The target is the sporulation protein Cse60 from Bacillales.

Target sequence: MHRANKVVIIEGIDADMLEQEVNKYLSKNRNLEVVDIKYVVYDADVSPEFIEDVGKDKEVRYSAMLIIGEEV

Starting binder sequence: SIRRYEFSRESIRELLENPGDDEVVARILAENAKDPEAAEEAAEAGEELREIMRQESLQMFRANPEVLEEVFQRYFPQ

In silico complex, binder last:
Amino acid sequence: MHRANKVVIIEGIDADMLEQEVNKYLSKNRNLEVVDIKYVVYDADVSPEFIEDVGKDKEVRYSAMLIIGEEV
Amino acid sequence: SIRRYEFSRESIRELLENPGDDEVVARILAENAKDPEAAEEAAEAGEELREIMRQESLQMFRANPEVLEEVFQRYFPQ
């Protein structure tokens, strides 16, 4: 059983940009042990102020949950 | 836009102990946000945009509370 130090959540509305941000985070933190990555996709409500611009009342959000290991 | 949060064991425990308390959850999410641009946007935008950002963070937490609970039990054992 691995013990974790912290959880990092990175989230966005574009899956490719999310992947780029995750890779950037890991590159900047090459000494971190990533124990696991959970990927969550969900529909988020679009704020009423922006519904007309977006053209819908929901938008898909992509969320990566990085489980960072405890340094032993 | 991209948002990033970083949670310690204690922050996750508090979230999981108060999952239905929007004020507590929103505070913890705001305190652990690590995107300087998001904080600057909230400070400049006034109350309406800050409330929108608050509600978006609550949706993130509410989307998959079971995933966070599973992570806590598996990787942060007591």

All structures and outcomes here were computed, by comparing predicted interfaces, and none was measured.

The first candidate changed the binder from S to Y at position 1 and from F to L at position 76, and the modelled interaction got weaker. Both positions lay in loops, at opposite ends of the chain. Y1 packed against target I13 and R61, where serine had only grazed the surface. However, F76 had covered target A4, N5, K6 and V7, while leucine reached only A4. That lost coverage may have outweighed the tyrosine's gain, and the starting design remained the baseline.

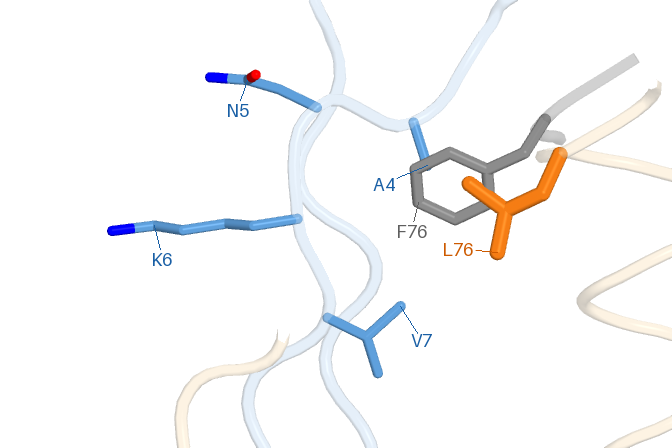
F to L at binder position 76, with the old side chain gray, the new one orange, and target A4, N5, K6 and V7 blue. In every panel, a dashed line is a polar contact in that particular model; some don't hold up in repeat predictions, and the text doesn't count them.

The next candidate combined R to Y at position 74, Y to V at position 75 and F to Q at position 76. It too weakened the modelled interaction. At the end of the binder's fourth helix, Y74 took over much of the role of Y75, packing on target V35 and I67 and hydrogen bonding to D36 and the A4 backbone. V75 and Q76 hardly engaged the target, so the tyrosine contacts had largely just moved, while those of F76 were gone.

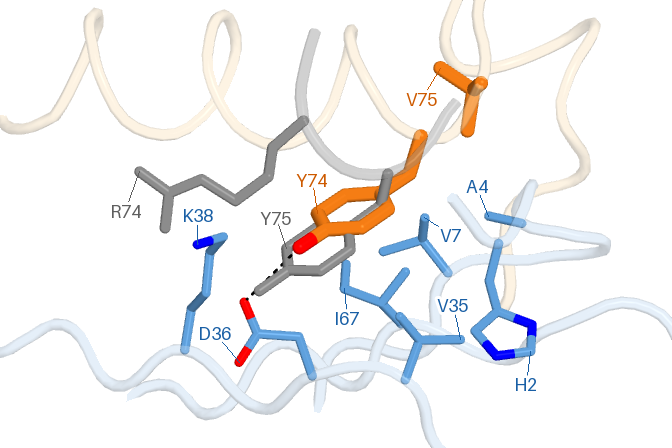
R to Y at position 74 and Y to V at position 75, with the old binder laid onto the new pose, near target A4, V35, D36, K38 and I67.

With Y to F at position 5, I to N at position 52 and M to Y at position 60, the modelled interaction became far weaker. In the binder's strand, F5 kept the backbone hydrogen bond to target I9 but stopped packing on it. In the fourth helix, polar N52 gave up the isoleucine's contacts with target S47 and F50. Y60 reached target I9, Y42, S63 and M65, where methionine had lain on I9 and E11, but binder L68 lost target M65. The bulkier ring may have disturbed the helix's seating.

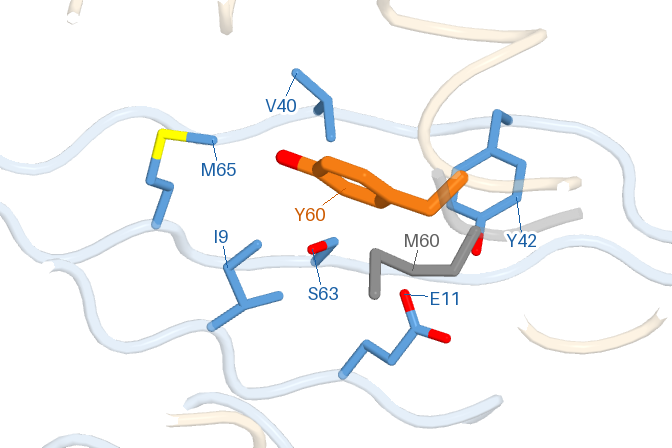
M to Y at position 60, with target I9, E11, V40, Y42, S63 and M65.

Substituting N to L at position 64 and Y to W at position 75 left the modelled interaction about the same. L64 added target M65 to the existing contact with V40. W75 still packed on target V35, D36 and I67 and kept the backbone bond to A4, but lost the hydrogen bond to D36 and the contact with H2. This site seemed to accept either aromatic ring, though gains and losses may have cancelled. The baseline stayed unchanged.

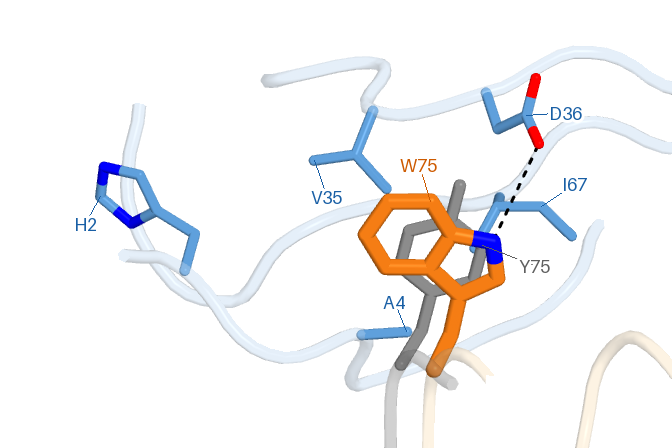
Y to W at position 75, with target H2, A4, V35, D36 and I67.

A candidate with E to L at position 48 and M to E at position 60 gave a far weaker modelled interaction. L48 removed a like-charge pairing with target E49 but found little to pack against. E60 made no lasting contact, and binder I52, A63 and V67 each lost packing along the same helix. A carboxylate was probably a poor match for a site between the target's hydrophobic I9 and acidic E11.

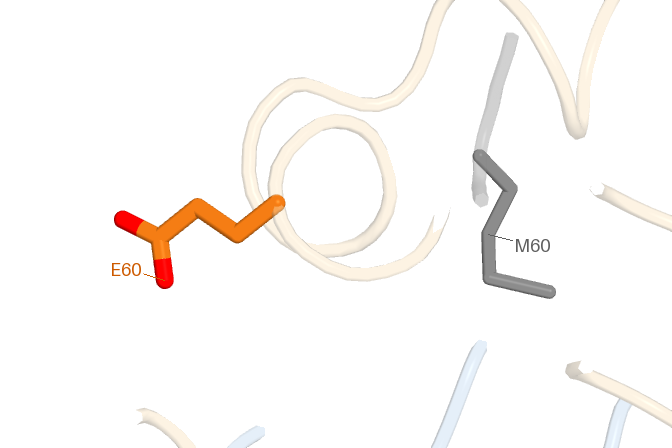
M to E at position 60, with the old binder laid onto the new pose and no target residue near enough to draw.

Next came N to G at position 64, R to K at position 74 and F to M at position 76, and the modelled interaction got stronger. G64 gave up the contact with target V40. K74 made no persistent contact, ending the close approach of R74 to the similarly charged target K38. Flexible M76 still lay across target A4, N5 and K6, though not V7. Reduced repulsion with most of the packing preserved could explain the gain, but no substitution was isolated. All three entered the baseline.

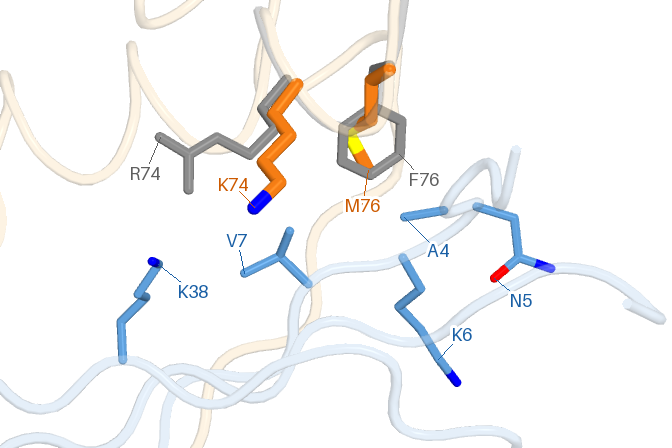
F to M at position 76 and R to K at position 74, with target A4, N5, K6, V7 and K38.

Changing M to L at position 60 and L to A at position 68 weakened the modelled interaction sharply, and the binder could no longer be placed reliably. M60 had packed on target I9 and E11, and L68 on M65. A branched replacement at one site and a much smaller one at the other plausibly spoiled the helix's hydrophobic face.

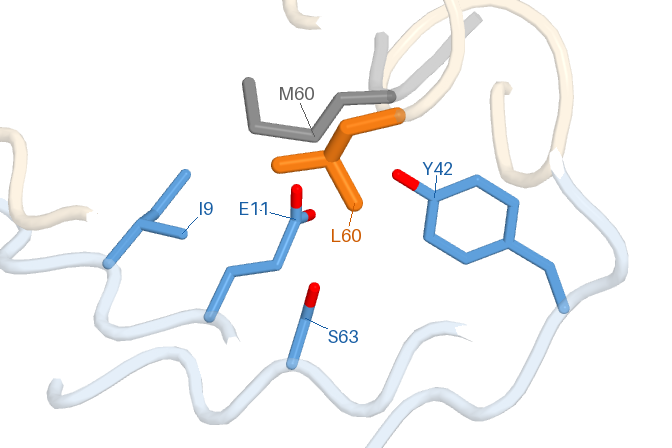
M to L at position 60, with target I9, E11, Y42 and S63.

The modelled interaction after R to K at position 9, I to V at position 52 and Q to M at position 59 was much weaker. K9, in the binder's first helix, formed a backbone hydrogen bond with target N5, where arginine had sat near the positive target R3. The shorter V52, however, only brushed target S47. M59 still packed on target A44 and D45 but lacked the amide that had bonded to the D45 backbone. These two losses seemed the likelier causes.

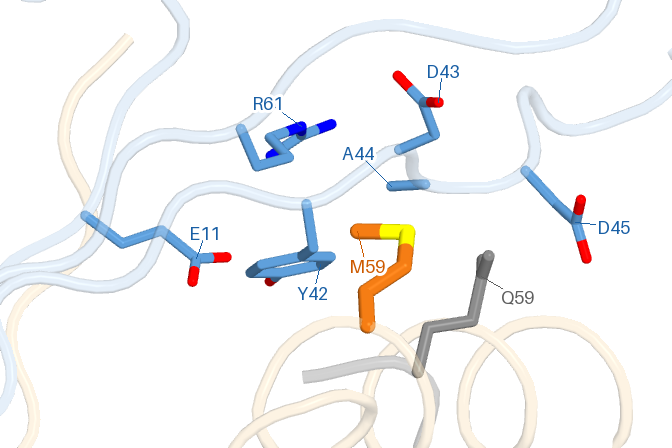
Q to M at position 59, with target E11, Y42, D43, A44, D45 and R61.

Another candidate carried F to Q at position 7 and P to F at position 77. Its modelled interaction was far weaker, with no dependable binding pose. P77 had been marginal, just touching target R3, whereas F7 had paired its backbone with target V7 and packed on I9. A polar side chain in that hydrophobic stretch of strand was the more obvious suspect.

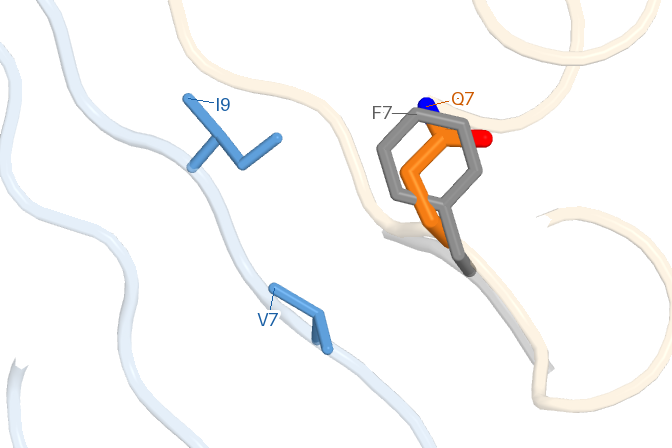
F to Q at position 7, with target V7 and I9.

Three adjacent strand substitutions, E to I at position 6, F to M at position 7 and S to G at position 8, also made the modelled interaction far weaker and left the pose uncertain. E6 had formed a salt bridge with target K6 and packed on V8, and isoleucine could not supply that charge. S8 had scarcely met target N5, but glycine may have loosened the strand. The part played by M7, in place of the ring on target I9, could not be separated.

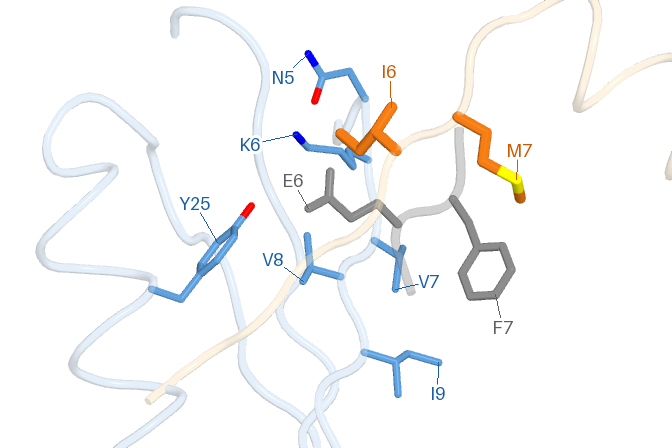
F to M at position 7 and E to I at position 6, with the variant laid onto the earlier design's pose, beside target N5 through I9 and Y25.

Pairing R to E at position 3 with S to G at position 8 again greatly weakened the modelled interaction. E3 kept the backbone hydrogen bond to target E11, and G8 only grazed target N5 and K6. Farther away, binder I52 lost target S47 and binder L68 lost target M65. The local contacts explained little, though an acid near target E11 or a more flexible strand could have contributed.

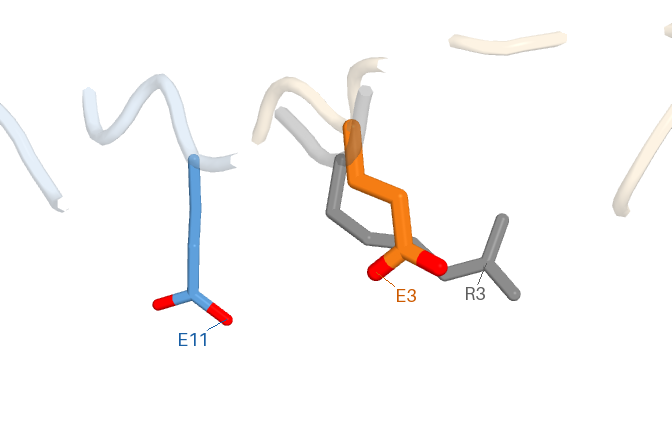
R to E at position 3, with target E11.

Substituting F to L at position 7 and A to G at position 45 strengthened the modelled interaction. L7 retained the backbone bond to target V7 but no longer packed on I9. Position 45, in the binder's third helix, had no regular target contact before or after. The contacts did not account for the gain, and both substitutions were carried into the baseline.

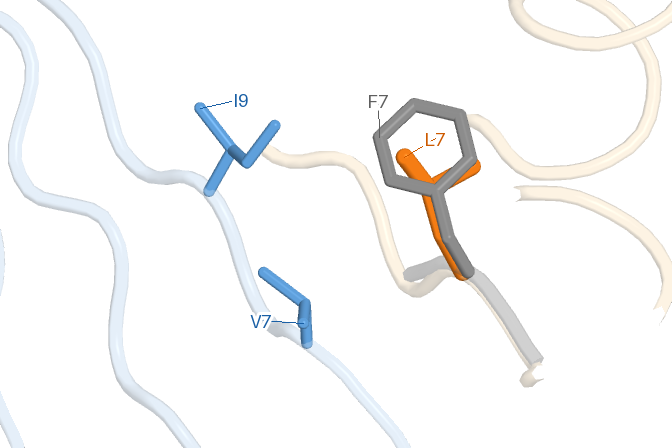
F to L at position 7, with target V7 and I9.

From there, L to F at position 7 with A to G at position 63 produced a far weaker modelled interaction. F7 regained its packing on target I9, but G63 lost the alanine's contact with target Y42. Since phenylalanine had served in earlier baselines, the glycine was the likelier cause, removing a methyl group from the interface and perhaps destabilizing the helix.

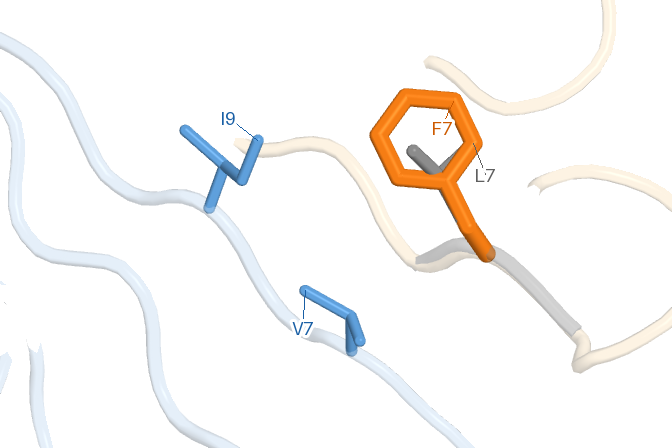
L to F at position 7, with target V7 and I9.

The following candidate had R to Y at position 4, L to D at position 7 and P to N at position 36. The modelled interaction weakened greatly, and no trustworthy pose emerged. The long side chain of R4 had lain across target V8, I10 and Y25, a fit that a rigid ring might not reproduce. Aspartate, which suits strands poorly, brought a charge to the position paired with target V7. P36, in the third helix, had only skimmed target E21.

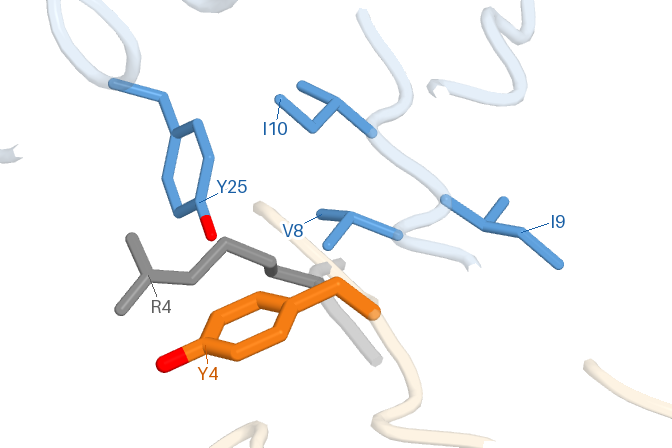
R to Y at position 4, with target V8, I9, I10 and Y25.

With G to N at position 64 and P to E at position 65, the modelled interaction got stronger. The restored N64 packed on target V40 and M65, where glycine had held nothing, and binder I52 picked up target F50. Neither P65 nor E65 engaged the target. Replacing glycine and proline together may have steadied the fourth helix, which would also suggest that G64 had been a passenger in the earlier gain. This candidate became the baseline.

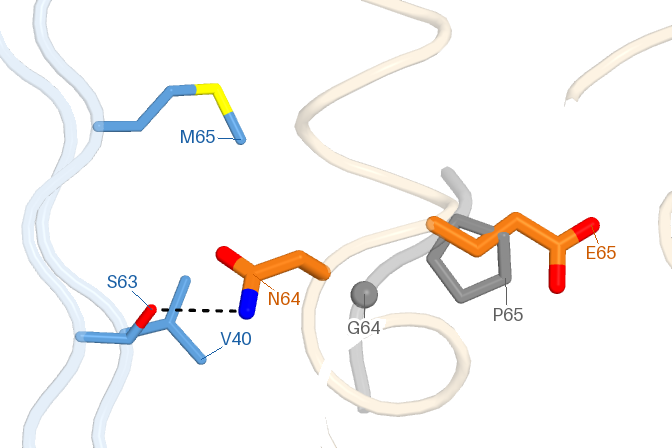
G to N at position 64 and P to E at position 65, with target V40, S63 and M65.

Combining I to H at position 2, Y to M at position 5 and V to E at position 71 made the modelled interaction weaker. Binder H2 packed on target E21 as isoleucine had. M5 kept the backbone bond to target I9 but lost the side-chain packing. E71 still lay against target K38 and I67, yet brought its charge close to target D36, a probable source of repulsion that valine had avoided.

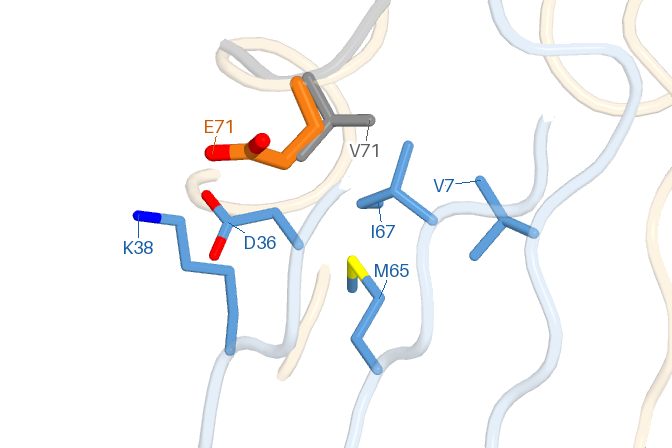
V to E at position 71, with target V7, D36, K38, M65 and I67.

A candidate with L to F at position 7 and V to T at position 67 left the modelled interaction essentially unchanged. F7 again added packing on target I9, and T67, similar in shape to valine, kept the contacts with target K38 and M65. This suggested that position 7 accepted either F or L, and strengthened the case against G63. Neither substitution was retained.

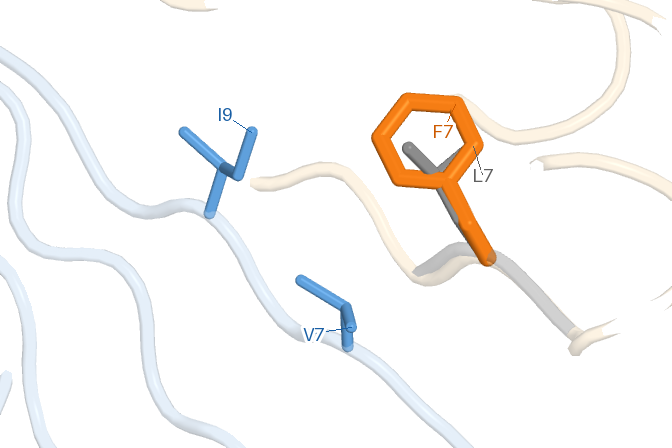
L to F at position 7, beside target V7 and I9.

Substituting E to K at position 48 and Q to N at position 78 made little difference to the modelled interaction. K48 turned the like-charge pairing with target E49 into a salt bridge, while the terminal residue 78 stayed free of the target. Meanwhile, binder R9 lost its hydrogen bond to the target A4 backbone and its salt bridge with target E70, possibly offsetting the gain. The baseline was kept.

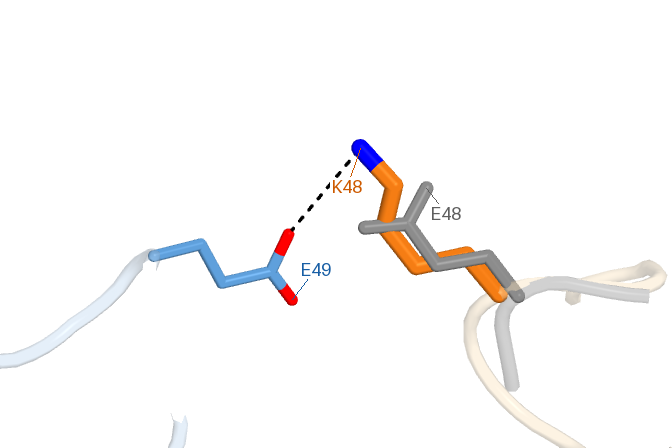
E to K at position 48, with target E49.

The best design overall was that baseline, with a confidently predicted interface and a far stronger modelled interaction than the start. It differed by F to L at position 7, A to G at position 45, P to E at position 65, R to K at position 74 and F to M at position 76, with position 64 back at N.

Final binder sequence: SIRRYELSRESIRELLENPGDDEVVARILAENAKDPEAAEEAAEGGEELREIMRQESLQMFRANEEVLEEVFQKYMPQ

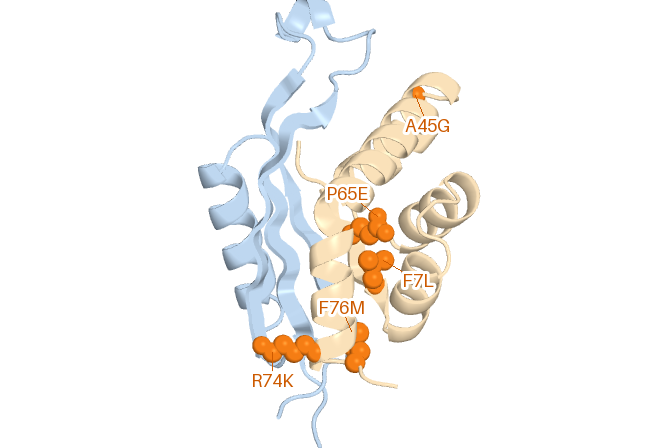
The final complex, with the target pale blue, the binder pale orange, and the side chains that differ from the start as orange spheres.

The predictions favored a binder that paired a strand with the target's sheet and laid a helix across it. In the strand, binder R3, Y5 and L7 made backbone bonds to target E11, I9 and V7. The preferred side chains were a long R4 over target V8, I10 and Y25, Y5 on I9, an acidic E6 opposite K6, and L or F at position 7. Just beyond, binder R9 reached target E70.

Along the helix, the predictions favored I52 on target S47 and F50, the amide of Q59 at the D45 backbone, M60 on I9 and E11, and A63 against Y42. Binder N64, V67, L68 and V71 covered the target surface around K38, V40, M65 and I67, with L tolerated at position 64 and T at 67. Position 75 suited an aromatic ring over target V35, D36 and I67, and position 76 a side chain that spanned target A4 to K6, as M or F did.

Because substitutions always came in groups, the warnings are inferences. The predictions disfavored replacing M60, shrinking binder positions 52, 63 or 68, putting glycine at position 8, placing polar or charged side chains at position 7, and bringing acids close to target E11 or D36.